Designing a minibinder against an Hpt domain-containing protein

The target is an Hpt domain-containing protein from Hyphomicrobiales, possibly represented here by just one domain.

Target sequence: MAEDAAVLNEAHLDRQTMHNEALKVEILSLFVTEADRLLNQVKEAKTSSARGERVHALKGLARNVGAERLALAAARTEERLKAEGCDLAPLEAAVQEVVRYLART

The starting binder, 70 residues long: SEAIISILEELLRQQDEDEEIDDEAVANILWFIYHAVSGDEELTEKFKEVMKTSDDPKEAVLKLYQIFSQ

Folding the sequences together gives this model.
């Protein structure tokens, strides 16, 4: 169950960035930009294969930075792509959630 | 992008100032960048080659910085 999944796992992110605030700022900047870009690419993909590759990339990005809820939404979307007719709304909502979370500083 | 260059510059600066760098954390940051650029096939292949041929994350950071800053 994903009941304890965080919007952003701050402890993980701090360890990942070696407690370097300058590094954390740049990584989060890159994350926000690329998460939005990858989501748009998922929406615009012409084939199931291309869409799957973009979702997989977004999942990897999310896991690395500690965006746990987004990573779970991406994993669920990845599974649903195998079944055709995938609804992308949950993935988009999870991206928006972490972006809004980061904007609250 | 500019954020990628900034990340690599900060890693180089930190490596210069701190003898005890967590190599695993550095490698994970490099793989984070890999996921961010995964849509560029040429850049992805260059990235893979650097990761494969570098025994030391410090070496990989420098090589990637040179690639992205061109």
């Amino acid at each position: 169950m994903a009941e304890d999944a965080a919007v952003l796992n701050e402890a993980h992110l701090d360890r990942q960035t070696m407690h370097n605030e300058a590094l954390k700022v740049e990584i989060l900047s890159l994350f926000v930009t690329e998460a939005d870009r990858l989501l748009n690419q998922v929406k615009e993909a012409k084939t199931s294969s291309a869409r799957g590759e973009r979702v997989h990339a977004l999942k990897g990005l999310a896991r690395n930075v500690g965006a746990e809820r987004l990573a779970l939404a991406a994993a669920r979307t990845e599974e649903r792509l195998k079944a055709e007719g995938c609804d992308l709304a949950p993935l988009e909502a999870a991206v928006q959630e972490v972006v809004r979370y980061l904007a609250r500083t | 992008s500019e954020a990628i260059i900034s990340i690599l510059e900060e890693l180089l600066r930190q490596q210069d100032e701190d003898e005890e760098i967590d190599d695993e954390a550095v490698a994970n940051i490099l793989w984070f960048i890999y996921h961010a650029v995964s849509g560029d096939e040429e850049l992805t292949e260059k990235f893979k080659e650097v990761m494969k041929t570098s025994d030391d994350p410090k070496e990989a950071v420098l090589k990637l910085y040179q690639i992205f800053s061109q």

The site is mostly helical. The target's Leu23, Ile27, Leu30, Phe31 and Leu61 form a hydrophobic surface, accompanied by polar residues such as Glu26, Arg37 and Asn64 and a loop carrying Met18 and Asn20. The binder meets it mainly with its first two helices.

All structures and outcomes here are computed predictions, plausible but untested by experiment. Each round mutates the parent, meaning the best design so far, and mutations always refer to the binder.

1. Is the variant with Ile7Met and Glu10Ala likely to gain or lose affinity? Result: it is predicted to lose a great deal, so the parent stays. In the parent's first helix, Ile7 rests against the target's Glu26, Ile27 and Leu30, while Glu10 touches target Leu23 and hydrogen-bonds to Asn20. The variant cannot be placed reliably on the target, so its contacts are unknown, and neither mutation can be blamed alone.

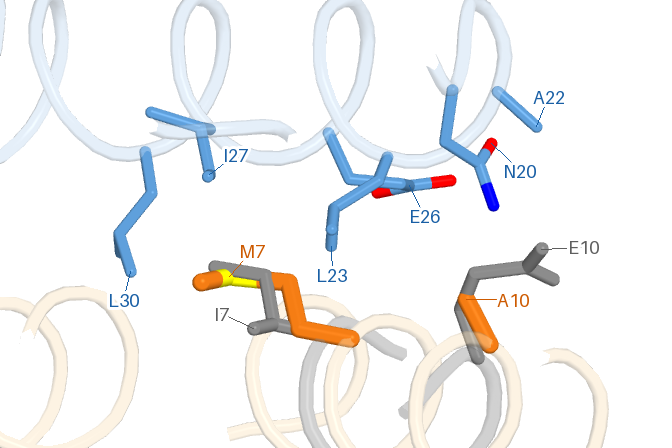
Ile7Met and Glu10Ala, with old side chains gray, new ones orange, and target residues, including Asn20, Leu23, Ile27 and Leu30, blue. Throughout, dashed lines are the polar contacts of just the one model drawn; a bond that most other predictions lack is treated as absent in the text.

2. Does the His35Tyr variant bind less well than the parent? Result: no, it is predicted to bind better and becomes the parent. On the second helix, His35 lies against the target's Gly60 and Leu61. Tyrosine keeps both and reaches target Ala57, perhaps because its longer side chain covers these small residues better. Binder Gln14 meanwhile loses its hydrogen bond to target Asn20.

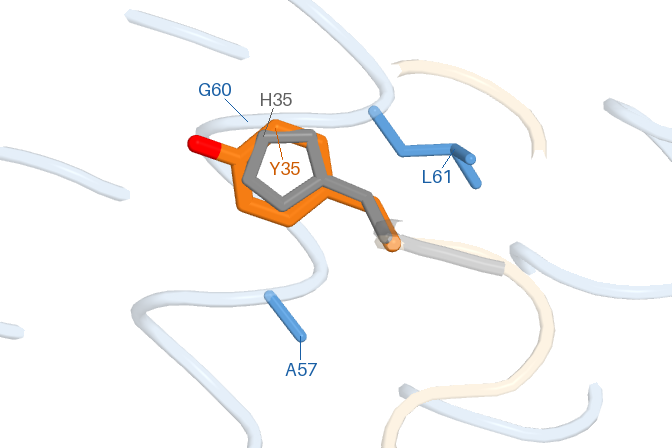
His35Tyr beside the target's Ala57, Gly60 and Leu61.

3. Do Leu11Ala and Ile29Leu give the target a stronger partner? Result: no, a weaker one is predicted, and both are dropped. Alanine at 11 loses leucine's contact with target Leu23. On the second helix, leucine at 29 keeps target Ile27 but also lets go of Leu23. Uncovering that hydrophobic residue from two sides may explain the loss, although other contacts shift too.

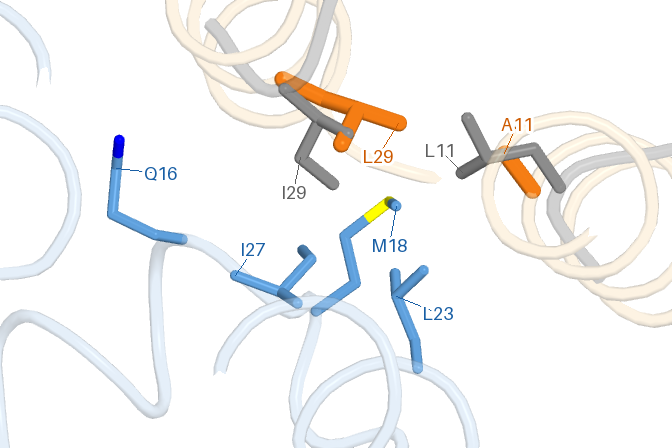
Leu11Ala and Ile29Leu with the target's Met18, Leu23 and Ile27.

4. What happens to binding with Gly39Ser? Result: predicted binding stays put, and so does the parent. Gly39, in the loop after the second helix, only grazes target Arg54. Serine also brushes the target's Arg37 and Gln41, apparently too lightly to matter.

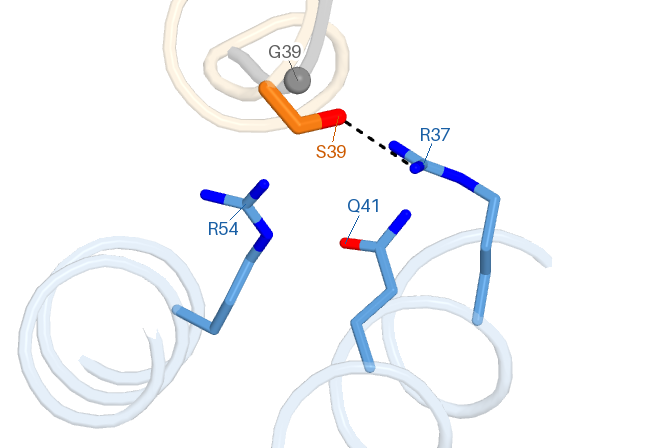
Gly39Ser near the target's Arg37, Gln41 and Arg54.

5. With Glu41Lys, would the binder hold on more firmly? Result: no, about as firmly as before in the prediction, and Glu41 stays. Neither side chain at this third-helix position makes a lasting contact with the target, which probably explains why reversing the charge does so little.

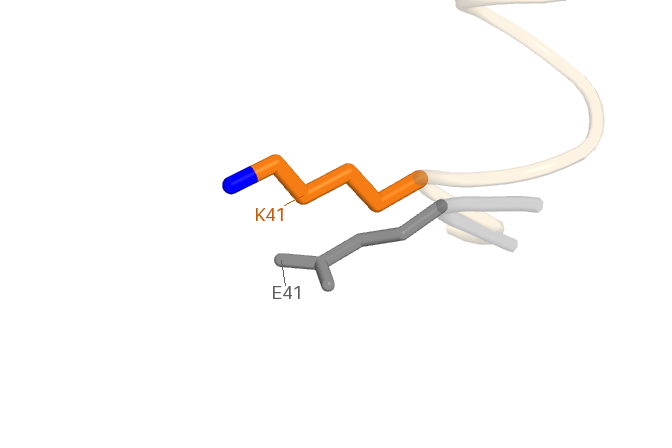
Glu41Lys, with no target residue near enough to draw.

6. Is Phe32Trp likely to hurt the interaction? Result: yes, it is predicted to hurt badly and is discarded. From the second helix, Phe32 nestles among the target's Ile27, Leu30, Phe31, Leu61 and Asn64. Tryptophan keeps these neighbors and even hydrogen-bonds to the Leu61 backbone. However, binder Asn28 loses its backbone hydrogen bond to target Asn64, and binder Tyr35 leaves target Ala57. The larger ring may fit only by displacing its surroundings.

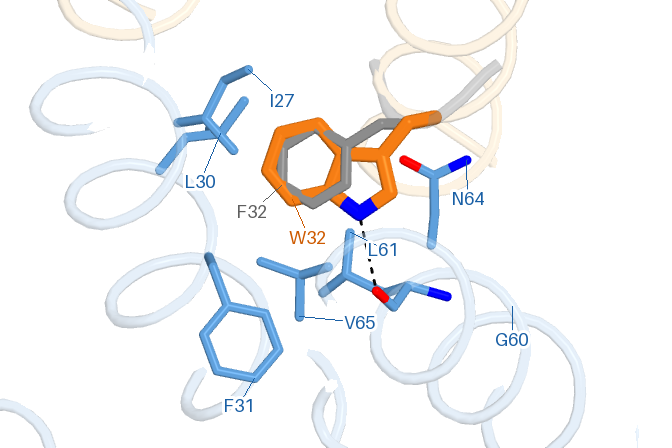
Phe32Trp among the target's Ile27, Leu30, Phe31, Leu61 and Asn64.

7. Is Phe32Lys likely to raise or lower affinity? Result: a large drop is predicted, so Phe32 remains. No reliable bound arrangement emerges for this variant. A reasonable inference is that the mostly hydrophobic pocket around the phenyl ring cannot compensate for burying a charge.

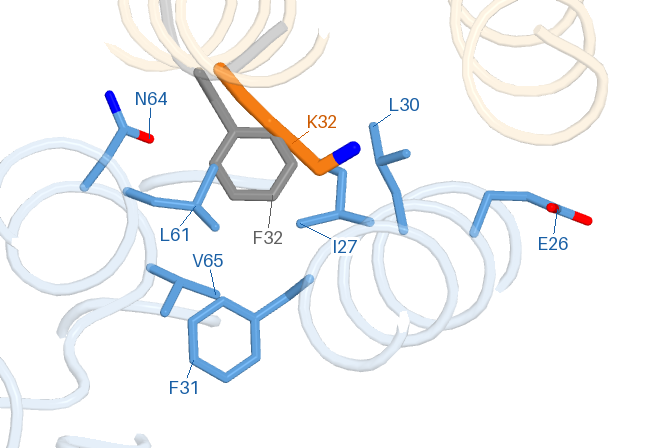
Phe32Lys, overlaid on the parent's pose, with the target's Ile27, Leu30, Phe31 and Leu61.

8. Does the Tyr35Asp variant bind less well than the parent? Result: no, it is predicted to bind about as well, and Tyr35 is retained. Aspartate keeps target Leu61 but gives up Ala57 and Gly60. Tyrosine's reach therefore seems dispensable, and contacts alone do not explain its advantage over histidine.

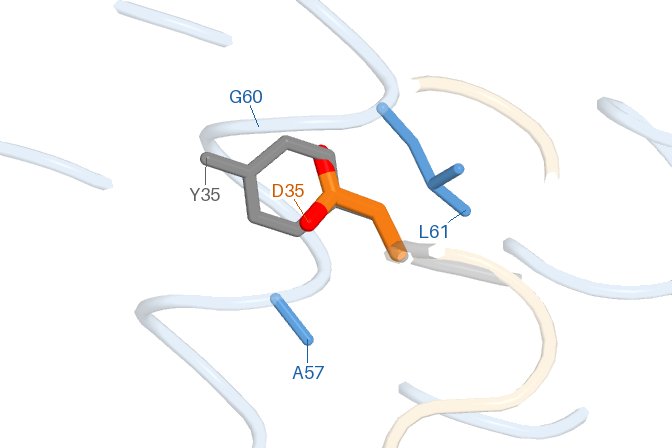
Tyr35Asp beside the target's Ala57, Gly60 and Leu61.

9. Do Glu10Ile and Gln14Met make a stronger partner for the target? Result: yes, a stronger one is predicted, and both carry forward. Position 10 gives up its hydrogen bond to target Asn20 and now sits against Ala22 and Leu23. A helical turn along, Met14 keeps glutamine's contact with target Met18 and adds Asn20, while binder Ile21 also reaches Met18. Nonpolar side chains plausibly suit this partly greasy edge, though each mutation's share is unknown.

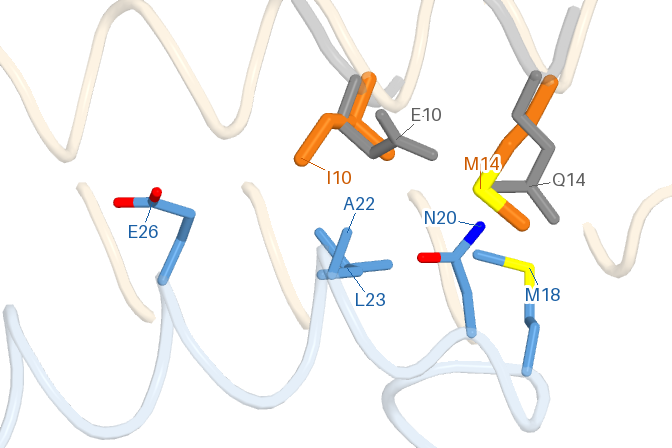
Glu10Ile and Gln14Met with the target's Met18, Asn20, Ala22 and Leu23.

10. What happens to binding with Ile10Leu, Met14Glu, Ala25Gly and Phe32Trp? Result: it is predicted to fall sharply, and none is kept. The variant has no dependable placement. Tryptophan is a suspect, given round 6. But binder Met14 and Ala25 both touch target Met18 in the parent, so adding a charge and a helix-loosening glycine there could also cost.

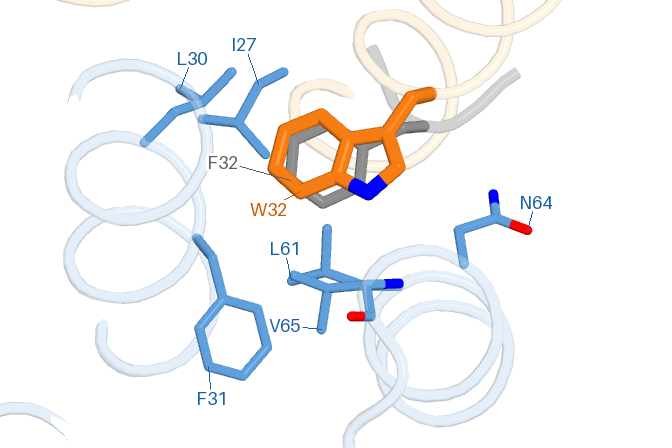
Phe32Trp, one of this round's mutations, with the target's Ile27, Leu30, Phe31 and Leu61.

11. With Ala3Thr, Ser6Asn, Gly39Ser and Phe47Val, would the binder hold on more firmly? Result: yes, a firmer hold is predicted, making this the parent. Early in the first helix, Thr3 keeps alanine's contact with target Leu30 and adds Glu26, which binder Asn6 touches as serine did. Ser39 now hydrogen-bonds to target Arg37. Position 47, on the third helix, has no lasting target contact either way, and binder Glu41 ends up near the like-charged target Glu53. The added contacts may help, but no mutation earns sole credit, and Gly39Ser alone is neutral in round 4.

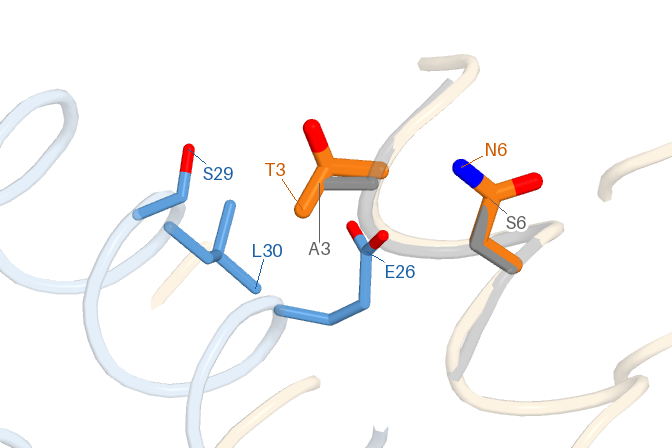
Ala3Thr and Ser6Asn near the target's Glu26, Ser29 and Leu30.

12. Are Ile7Val, Asn28Asp, Tyr35His and Ala36Ile likely to hurt the interaction? Result: yes, predicted binding weakens, and the parent stands. Val7 touches target Leu23 in place of Leu30, and Asp28 loses the backbone hydrogen bond to target Asn64. His35 leaves tyrosine's patch and only skims target Glu34, while Ile36 keeps alanine's contacts with target Leu30 and Glu34. Any of these changes could contribute.

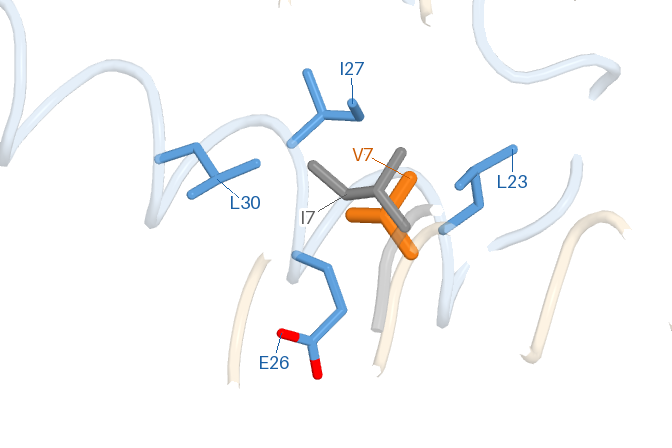
Ile7Val with the target's Leu23, Glu26, Ile27 and Leu30.

13. Is the Phe32Thr variant likely to gain or lose affinity? Result: neither, as predicted affinity holds, and the parent is unchanged. Threonine gives up the ring's hydrophobic contacts but hydrogen-bonds to target Asn64, while binder Ala25 and Asn28 pick up target Gln16. These gains may offset the loss. Position 32 thus appears to tolerate a small neutral residue better than extra bulk or a positive charge.

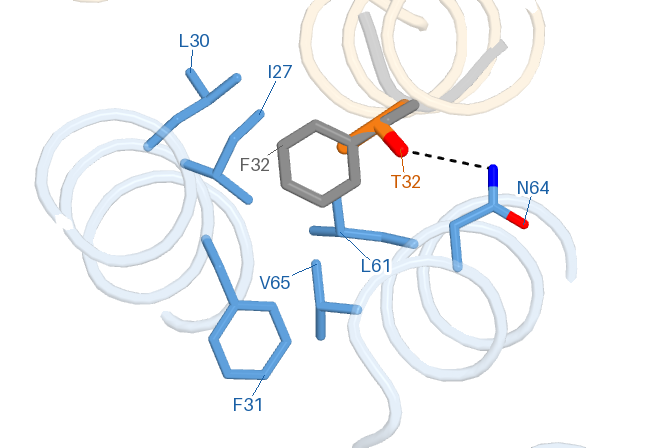
Phe32Thr among the target's Ile27, Leu30, Phe31, Leu61 and Asn64.

14. Does Tyr35Asp, made in the current parent, weaken binding? Result: no, predicted binding is about equal, and tyrosine stays. Of tyrosine's target neighbors, aspartate again keeps only Leu61, supporting the idea that covering Ala57 and Gly60 is optional.

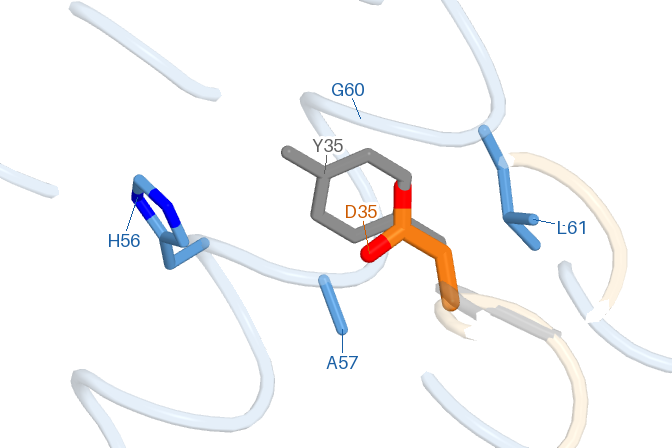
Tyr35Asp with the target's His56, Ala57, Gly60 and Leu61.

15. Do Ile7Val, Leu11Tyr, Val26Ala and Ser39Gly give the target a stronger partner? Result: no, a far weaker one is predicted, and all are dropped. Val7 again loses target Leu30, and Tyr11 meets target Met18 instead of Leu23. Ala26, on the second helix, loses valine's contact with target Met18, and Gly39 loses the hydrogen bond to target Arg37. Binder Ile29 also leaves target Leu23, echoing round 3 and suggesting that disrupted hydrophobic packing contributes.

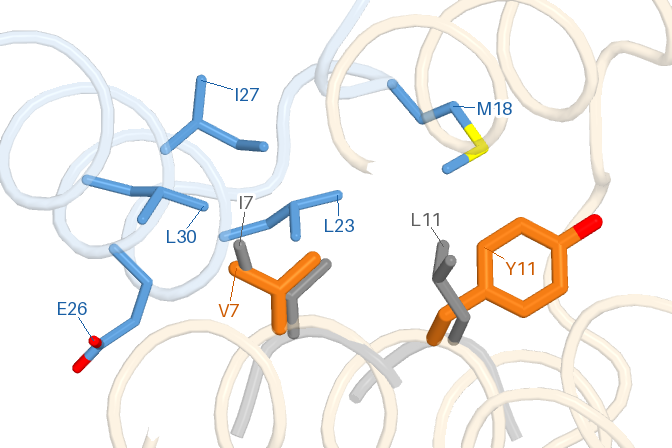
Ile7Val and Leu11Tyr with the target's Met18, Leu23, Ile27 and Leu30.

16. What happens to binding with Met14Ile and Ser39Gly? Result: it is predicted to stay about level, and the parent is kept. Ile14 retains target Asn20 but loses Met18. Gly39 gives up the hydrogen bond to target Arg37, but the backbone of binder Ser38 forms one instead, which may compensate.

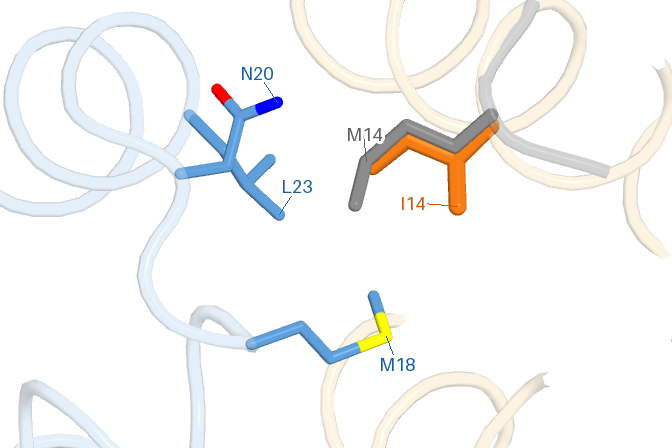
Met14Ile near the target's Met18, Asn20 and Leu23.

The best design comes from round 11 and is predicted to bind far better than the start. It carries Ala3Thr, Ser6Asn, Glu10Ile, Gln14Met, His35Tyr, Gly39Ser and Phe47Val, and its interface is modelled with confidence.

Final sequence: SETIINILEILLRMQDEDEEIDDEAVANILWFIYYAVSSDEELTEKVKEVMKTSDDPKEAVLKLYQIFSQ

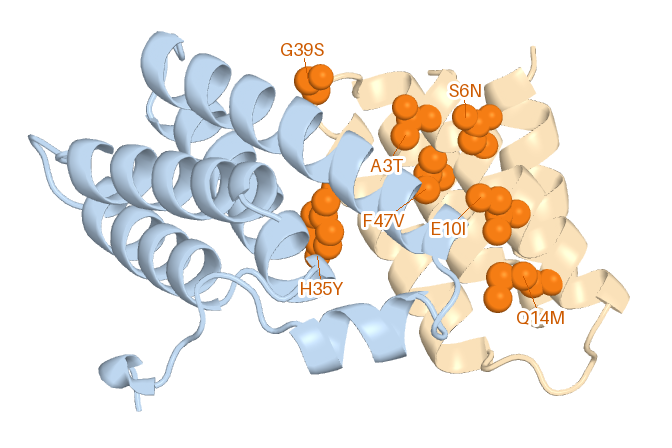
The final complex, with the target pale blue, the binder pale orange and side chains that differ from the start as orange spheres.

Against this target, the predictions favor continuous hydrophobic cover. Binder Ile7, Leu11 and Ile29 cover the target's Leu23, Ile27 and Leu30, while binder Ala25 and Val26 meet target Met18. Nonpolar residues at binder positions 10 and 14, favored as a pair, extend that surface. Position 32 suits phenylalanine or threonine, and position 35 favors tyrosine over histidine, with aspartate about as good as tyrosine. Polar Thr3, Asn6 and Ser39 fit the rim, though their individual value is unproven. The predictions argue against tryptophan or lysine at 32, and against combinations of mutations that uncover the target's Leu23 or Leu30.